# Nanobody swaps against a Weeksellaceae DRBM domain-containing protein

The target is a DRBM domain-containing protein from Weeksellaceae, possibly one domain of it: MVADIEQLKQTIQAKGFRVEHYESPMQFNIIVQTKTGDHCFGEIFTGCNVNERIIIKNRACEKLKELIKQN

The starting binder is a nanobody, numbered sequentially along its chain: QVQLQESGGGLVQAGGSLRLSCAGSGRTFSEYNMAWFRQAPGKEREFVSSISSDGSSTVYRDSVKGRFTIARDNAANAVYLQMNSLKPEDTAVYYCAAWSYADSRMYWGQGTQVTVSS

Here is the predicted structure of the unmutated complex.
Amino acid sequence: MVADIEQLKQTIQAKGFRVEHYESPMQFNIIVQTKTGDHCFGEIFTGCNVNERIIIKNRACEKLKELIKQN
Amino acid sequence: QVQLQESGGGLVQAGGSLRLSCAGSGRTFSEYNMAWFRQAPGKEREFVSSISSDGSSTVYRDSVKGRFTIARDNAANAVYLQMNSLKPEDTAVYYCAAWSYADSRMYWGQGTQVTVSS
């Protein structure tokens, strides 16, 4: 699942969109610039356990896949 | 939809302080994570600091840790960036941003200029 994020970023970049990725122990966020505006997928990890962090990253991957399909 | 407006920028000497404010309008400001980004001329936009929607968690870029403090007041629909010990490399347009899981669209203010002279 985490490995999918790098492939998804490359796909989005190949479509000509700019991608920013912010990841630390306290956050996971991907910002994609599109013609309709910027989109941020992710969350600040506010006291999250390991399972919650995995869920947040998986949701971000699903939203990135939807963005790729729509653009 | 959230609208954001920054204020508090200006010219300050190195070692000085500024406090930036970001006023939010629109429905549920407290549902949004907030961040400050900055962009210097000829450079890419960069993350500065963020704060969770309930204010319980903060993140700082390493170069500003210990000098900048992010805070929010959800009753006032505002987020703040206290900038101390300013350096010329902090010179940039500072942008306030908001996002949430439920609303993945990022909302940006128009920016406020911060200029730090040596």

All structures and binding outcomes here are computed predictions, with no experiment behind them.

## Variant 1

Problem: What happens to binding in the Asn33→Thr + Trp99→Tyr + Arg105→Asn variant?

Solution: It likely goes down, so the starting design remains the reference, meaning the best design so far. There, binder Asn33 hydrogen-bonds to target Glu43, Trp99 lies against target Asn29, Cys40 and Ile44, and Arg105 hydrogen-bonds to the backbone of target Thr36. The variant has no reliable pose, so the loss cannot be traced to one contact.

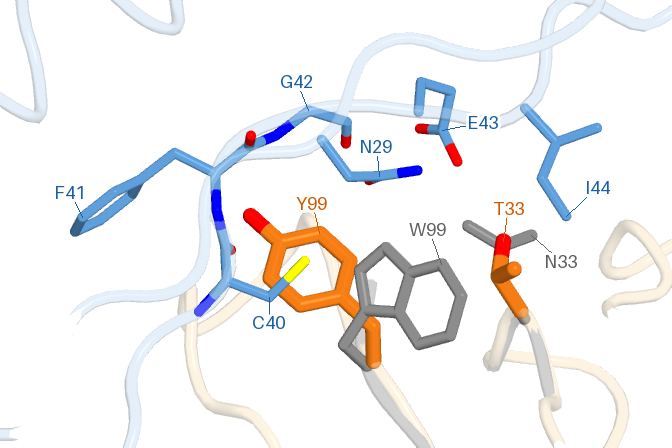
Trp99→Tyr + Asn33→Thr laid onto the earlier design's pose, with old side chains gray, new ones orange, and target residues including Asn29, Glu43 and Ile44 blue. These views use one predicted model apiece and draw its polar contacts as dashes; the text goes by what most predictions agree on, which may be fewer bonds.

## Variant 2

Problem: Is Ser52→His + Ser104→Thr a neutral change as far as binding goes?

Solution: No, it is predicted to be highly beneficial, and it becomes the reference. In CDR2, His52 keeps serine's contact with target Ile44 and also reaches Thr46. In CDR3, Thr104 preserves the backbone pairing with target Cys40 and the packing against Phe41. Threonine favors extended backbones and may steady that pairing, although either swap could supply the gain. Binder Tyr101 also moves its backbone hydrogen bond from target Lys63 to Arg59.

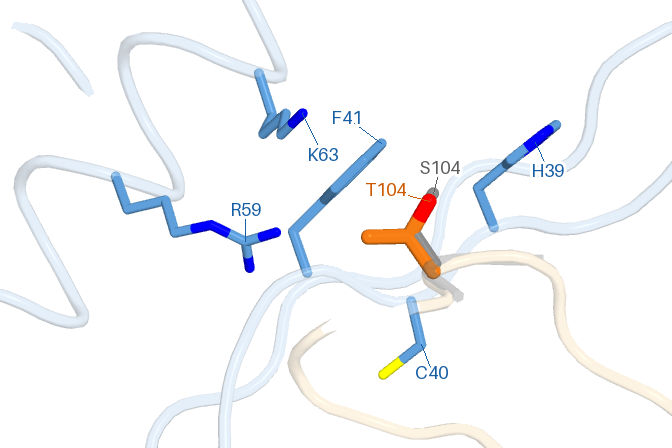
Ser104→Thr beside target His39, Cys40 and Phe41.

## Variant 3

Problem: Which direction does binding move with Ser57→Ile + Ala102→Trp + Thr104→Tyr?

Solution: Steeply downward, in the prediction. Isoleucine lacks the hydroxyl with which binder Ser57 bonds to the backbone of target Phe45. The other swaps put large rings where compact side chains sit near target Arg59 and Phe41. Crowding is plausible, but the variant cannot be placed confidently enough to tell.

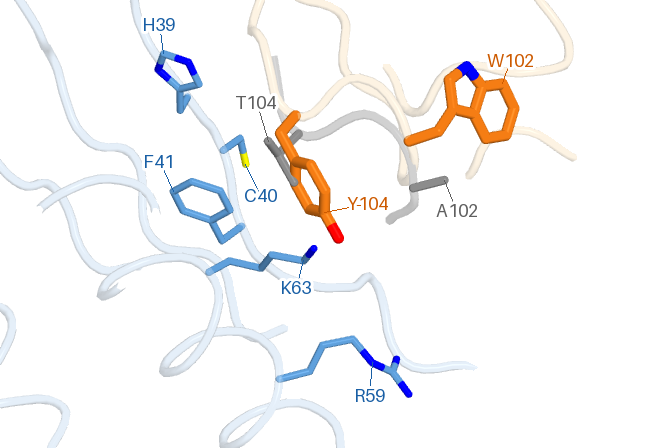
Thr104→Tyr + Ala102→Trp with target Phe41, Arg59 and Lys63.

## Variant 4

Problem: Would ordering Asn33→Thr + Thr58→Asp + Arg105→Tyr give me a better binder than I have now?

Solution: No, a worse binder is predicted. In CDR1, Thr33 loses asparagine's hydrogen bond to target Glu43 and only grazes Ile44, while binder Trp99 stops packing against target Asn29 and Ile44. Asp58, like the threonine before it, hardly meets the target. Tyr105 gains packing against target His39, but the losses appear to outweigh the gains.

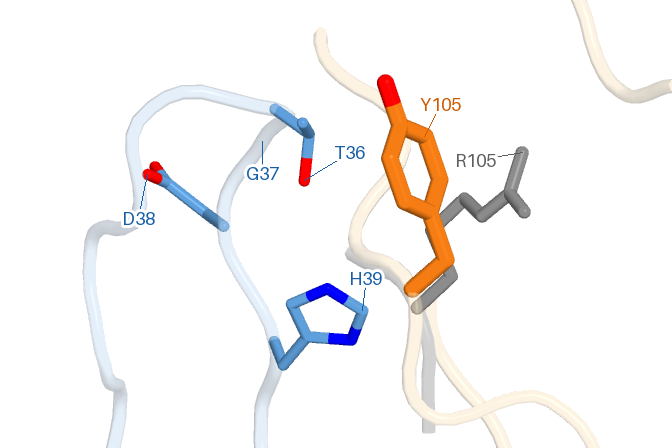
Arg105→Tyr beside target Thr36, Gly37, Asp38 and His39.

## Variant 5

Problem: What would you expect if Ile51→Val + Tyr101→Arg were applied to the binder and then tested against the target?

Solution: Expect weaker binding. Binder Tyr101 rests against target Glu43, Ile56 and Arg59, whereas Arg101 makes just a salt bridge to Glu43. Despite some new contacts elsewhere, binder Asn33, Glu44 and Ser57 each lose a polar interaction, suggesting that the new charge pair comes at a cost. Position 51 stays marginal to the interface.

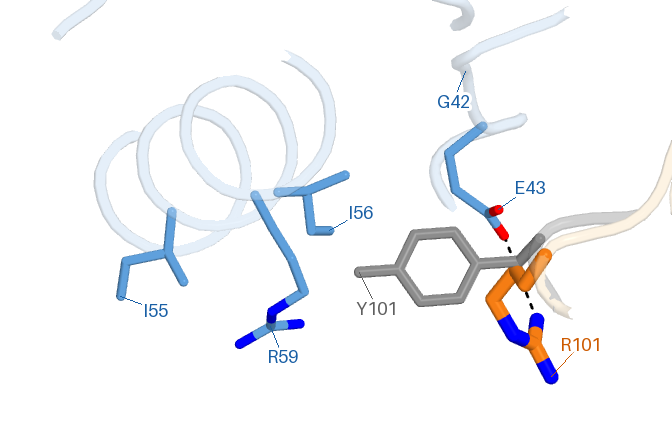
Tyr101→Arg near target Glu43, Ile56 and Arg59.

## Variant 6

Problem: What happens to binding in the Ser50→Leu + His52→Tyr variant?

Solution: It likely drops a long way. In the reference, Ser50 and His52 both lie against target Ile44, and His52 also covers target Thr46. Enlarging both may overfill this patch, however well leucine might seem to suit a hydrophobic neighbor. No dependable pose emerges to confirm that.

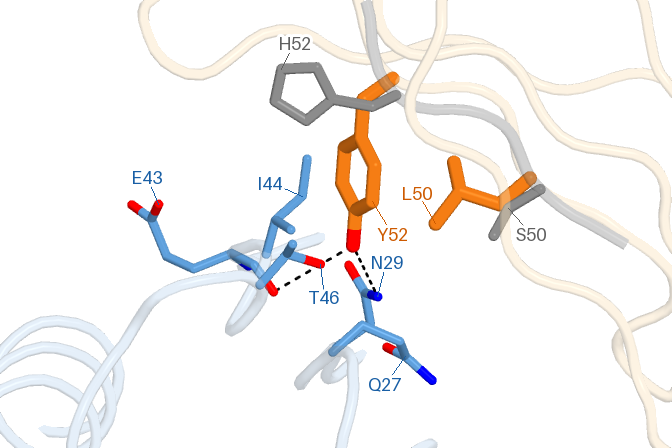
His52→Tyr + Ser50→Leu with target Gln27, Ile44 and Thr46.

## Variant 7

Problem: Is His52→Ser + Tyr101→Pro a neutral change as far as binding goes?

Solution: No, it is predicted to be detrimental. Ser52 only brushes target Ile44 and Thr46, where histidine packs. Pro101 keeps contact with target Glu43 but gives up Ile56 and Arg59. Both swaps shrink a side chain, and reduced coverage at either site could explain the decline.

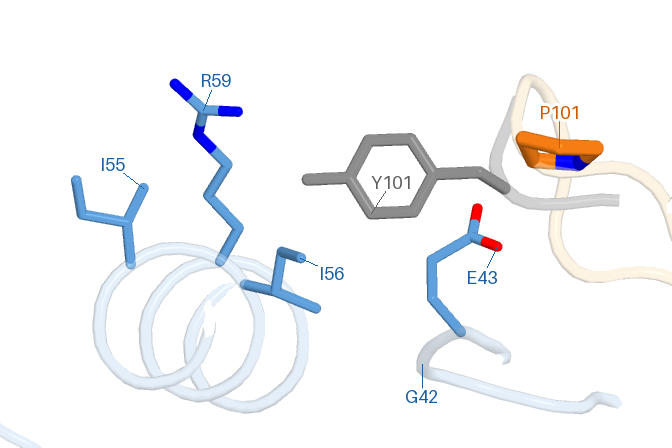
Tyr101→Pro near target Glu43, Ile56 and Arg59.

## Variant 8

Problem: Which direction does binding move with Ser50→Gly + Tyr101→Pro + Ala102→Pro?

Solution: Upward, as modelled, and all three swaps enter the reference. Gly50 and Pro101 touch the target less than their predecessors do. However, Pro102 makes a backbone hydrogen bond to target Lys63, whereas alanine merely skims Arg59, and binder Thr104 gains packing against target His39 and Cys40. Adjacent prolines may hold CDR3 in a suitable shape. Pro101 also appears in variant 7, so its partners evidently matter.

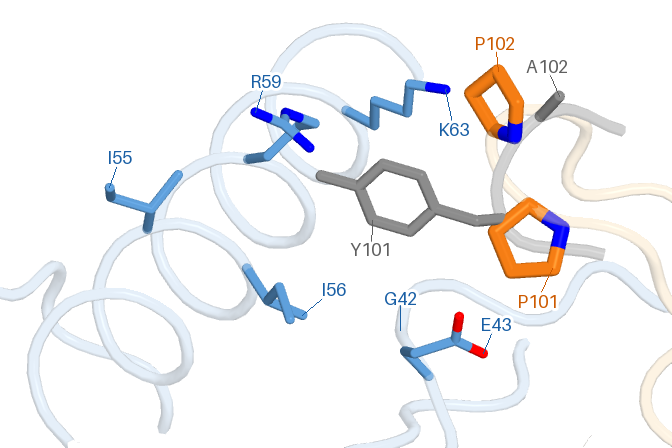
Tyr101→Pro + Ala102→Pro near target Glu43, Arg59 and Lys63.

## Variant 9

Problem: Would ordering Glu31→Leu + Arg105→Tyr give me a better binder than I have now?

Solution: Yes, a better binder is predicted, and it becomes the reference. Binder position 105 trades a hydrogen bond to the backbone of target Thr36 for packing against His39, whose ring is a natural partner for tyrosine. That contact also forms in variant 4, where the accompanying swaps may mask a benefit. Neither Glu31 nor Leu31 makes lasting contact with the target, though an indirect contribution remains possible.

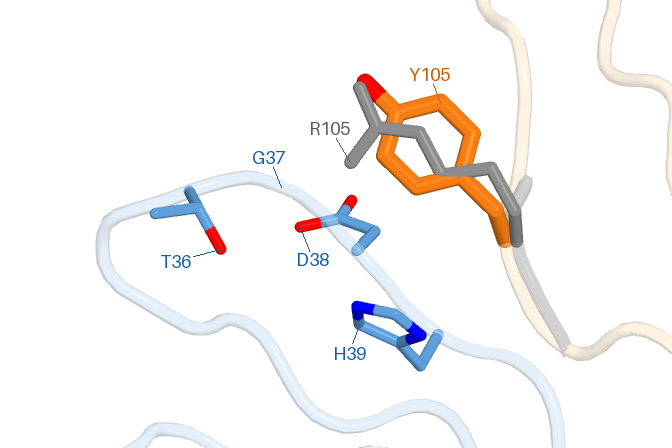
Arg105→Tyr alongside target Thr36, Asp38 and His39.

## Variant 10

Problem: What would you expect if Val59→Trp + Thr104→Tyr were applied to the binder and then tested against the target?

Solution: Expect much weaker binding. In the reference, Val59 fits against target Met26 and Gln27, while Thr104 hydrogen-bonds to target His39 and nestles along His39, Cys40 and Phe41. Bulky aromatics may not fit these sites, but without a trustworthy pose, that remains an inference.

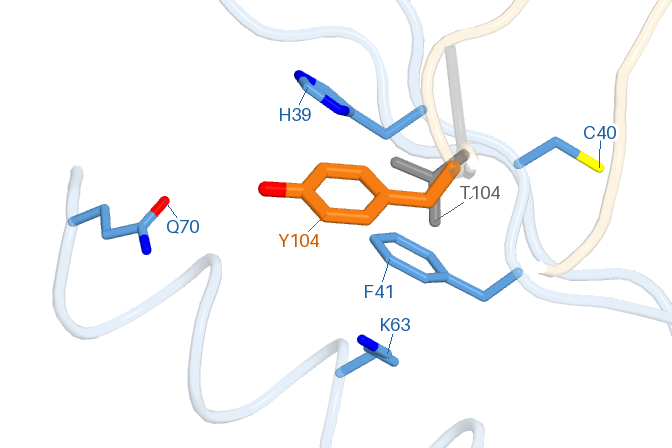
Thr104→Tyr with target His39, Cys40, Phe41 and Lys63.

## Variant 11

Problem: What happens to binding in the Thr104→Ala + Tyr105→Glu variant?

Solution: It likely falls sharply. Ala104 retains the backbone pairing with target Cys40 and contact with Phe41, but has no hydroxyl to offer His39. Glu105 also abandons target His39 and brings a negative charge near target Asp38, which may repel it. Farther away, binder Asn33 and His52 lose some packing.

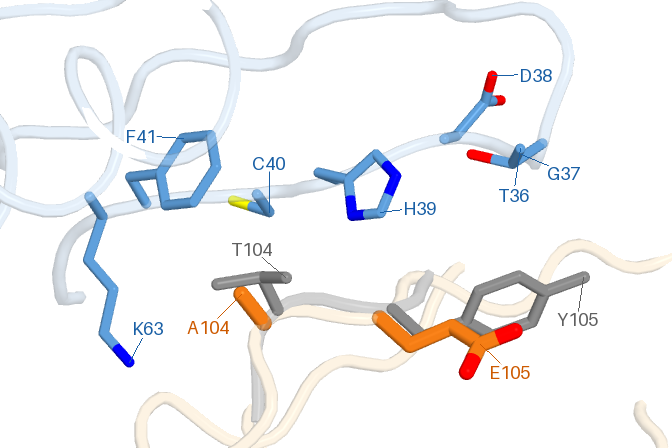
Thr104→Ala + Tyr105→Glu beside target Asp38, His39, Cys40 and Phe41.

## Variant 12

Problem: Is Gly50→Met + Thr104→Ile a neutral change as far as binding goes?

Solution: No, it is predicted to be severely detrimental, and its placement on the target is uncertain. Methionine adds a long side chain where binder Gly50 just skims target Ile44, echoing the leucine in variant 6. Ile104 keeps threonine's branching but lacks the hydroxyl that bonds to target His39. Either change could be responsible.

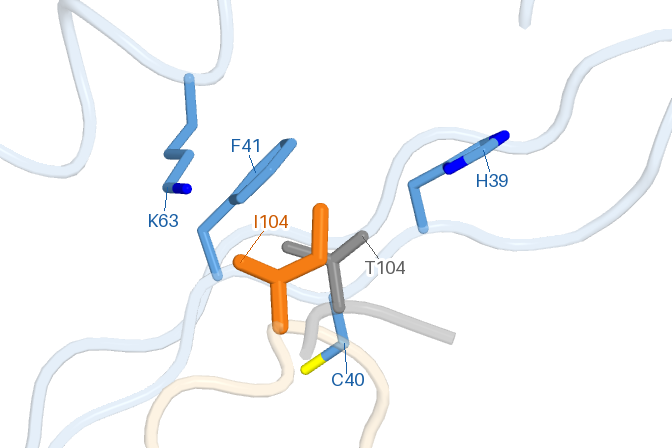
Thr104→Ile with target His39, Cys40, Phe41 and Lys63.

## Variant 13

Problem: Which direction does binding move with Met34→Ile + Asp54→Ser + Ser56→Arg?

Solution: Upward, by prediction, making this the reference. Binder positions 34 and 56 lose faint contacts with target Ile44 and Thr46, respectively, while Ser54 picks up an equally faint one with target Thr46. These contacts do not explain the improvement.

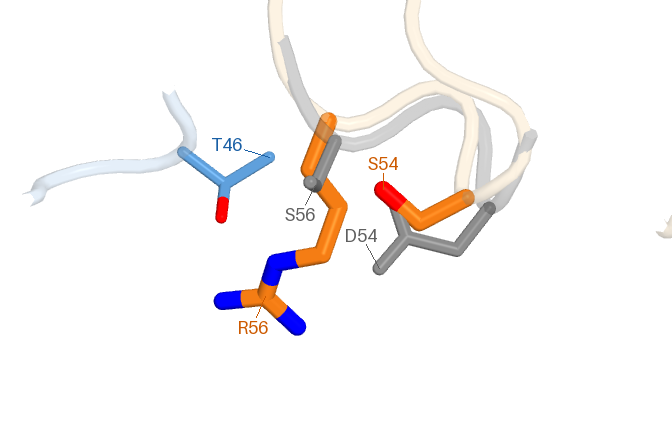
Asp54→Ser + Ser56→Arg with target Thr46.

## Variant 14

Problem: Would ordering Ser54→Arg + Thr104→Ile give me a better binder than I have now?

Solution: No, a far worse binder is predicted. Ile104 keeps the backbone pairing with target Cys40 and reaches Lys63, but forfeits the hydrogen bond to His39. Binder Tyr105 and Met106 also come off target His39, and Pro102 loses its bond to target Lys63. Arg54 has no stable contact. The losses cluster around position 104, suggesting that threonine helps seat its neighbors.

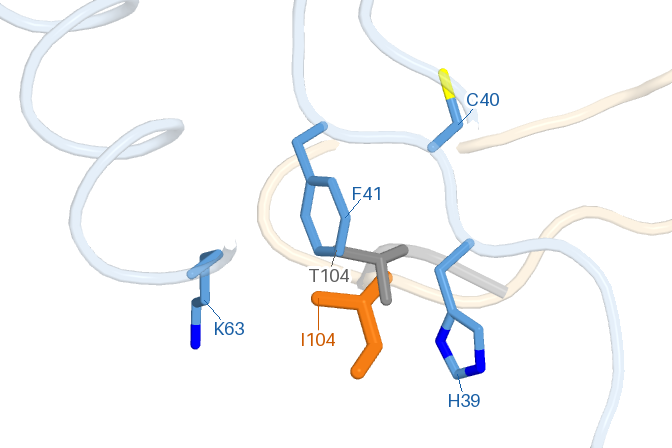
Thr104→Ile beside target His39, Phe41 and Lys63.

## Variant 15

Problem: What would you expect if Ser54→Leu + Thr104→Arg were applied to the binder and then tested against the target?

Solution: Expect far weaker binding. Binder Ser54 has only a glancing contact with target Thr46 to lose, whereas Thr104 is closely fitted to the target strand. A long, positive arginine may sit poorly there, especially near target Lys63, though no convincing pose is available to check.

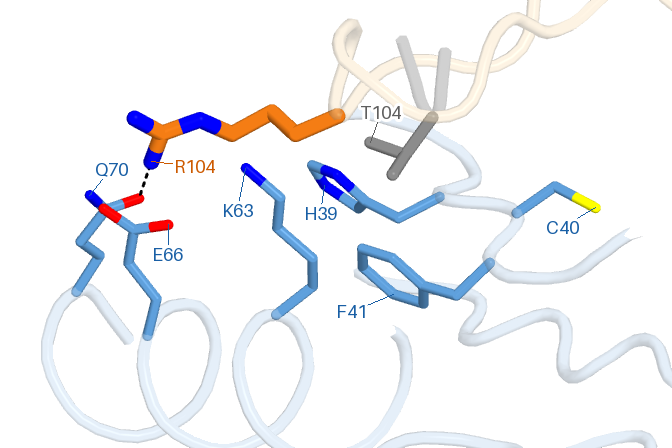
Thr104→Arg with target His39, Phe41, Lys63 and Glu66.

## Variant 16

Problem: What happens to binding in the Gly50→Ser + Thr104→Ser + Tyr105→Pro variant?

Solution: It likely goes down substantially. Ser104 makes backbone hydrogen bonds with target His39 and Cys40 but lacks threonine's packing, hinting that the methyl group matters. Pro105 still meets target His39, and Ser50 makes only light contacts. Binder Pro102 exchanges its bond to target Lys63 for contacts with Gly42 and Arg59, and binder Val59 and Met106 lose some packing, consistent with a less favorable seating.

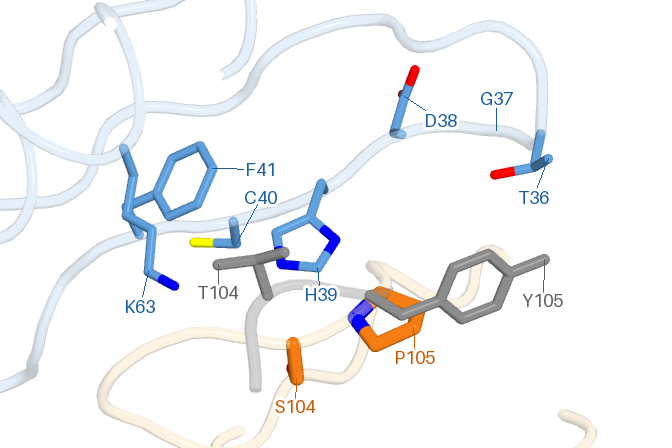
Thr104→Ser + Tyr105→Pro beside target His39, Cys40 and Phe41.

## Variant 17

Problem: Is Pro102→Asp + Thr104→Trp a neutral change as far as binding goes?

Solution: No, it is predicted to be very detrimental. Asp102 loses proline's backbone bond to target Lys63 and may loosen the loop. Trp104 still pairs with target Cys40 and lies against Phe41 and Lys63, but no longer engages His39. New contacts from binder Trp99 to target Asn29 and from Tyr105 to target Gly37 apparently fail to compensate.

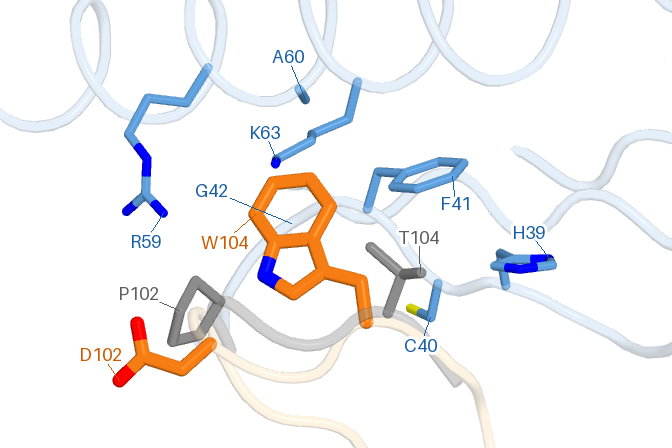
Thr104→Trp + Pro102→Asp near target His39, Phe41, Arg59 and Lys63.

## What the target wants

The best design overall is variant 13, with a confidently modelled interface and far better predicted binding than the start: QVQLQESGGGLVQAGGSLRLSCAGSGRTFSLYNIAWFRQAPGKEREFVSGIHSSGRSTVYRDSVKGRFTIARDNAANAVYLQMNSLKPEDTAVYYCAAWSPPDTYMYWGQGTQVTVSS

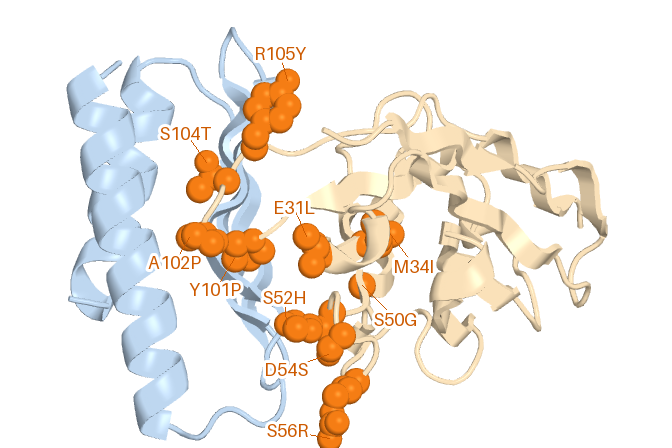
The whole final complex, with the target pale blue, the binder pale orange, and side chains that differ from the start as orange spheres.

The predictions favor a CDR3 that runs along the target strand from Asp38 to Phe41, with binder Thr104 and Met106 pairing backbone to backbone with target Cys40 and Asp38. Position 104 seems to need a small, branched side chain with a hydroxyl: every variant that replaces threonine fares far worse, though each also carries other swaps. Around it, the favored combination has prolines at 101 and 102 and Tyr105 against target His39.

Target Ile44 is a second focus, surrounded by binder Asn33, His52, Val59 and Trp99. Here the predictions favor histidine at 52, little bulk at 50, and polar side chains at 33 and 57 that bond to target Glu43 and the Phe45 backbone. The framework, never varied here, completes the interface: Phe37 and Phe47 cover target Tyr22, Glu44 pairs with target Arg18, Arg45 pairs with target Glu20 and Asp38, and Trp108 hydrogen-bonds to target Asp38.

With the caution that no swap is tested alone, the predictions argue against replacing Thr104, adding bulk at binder positions 50 or 59, giving up Asn33 or His52, or placing an acidic residue at 105.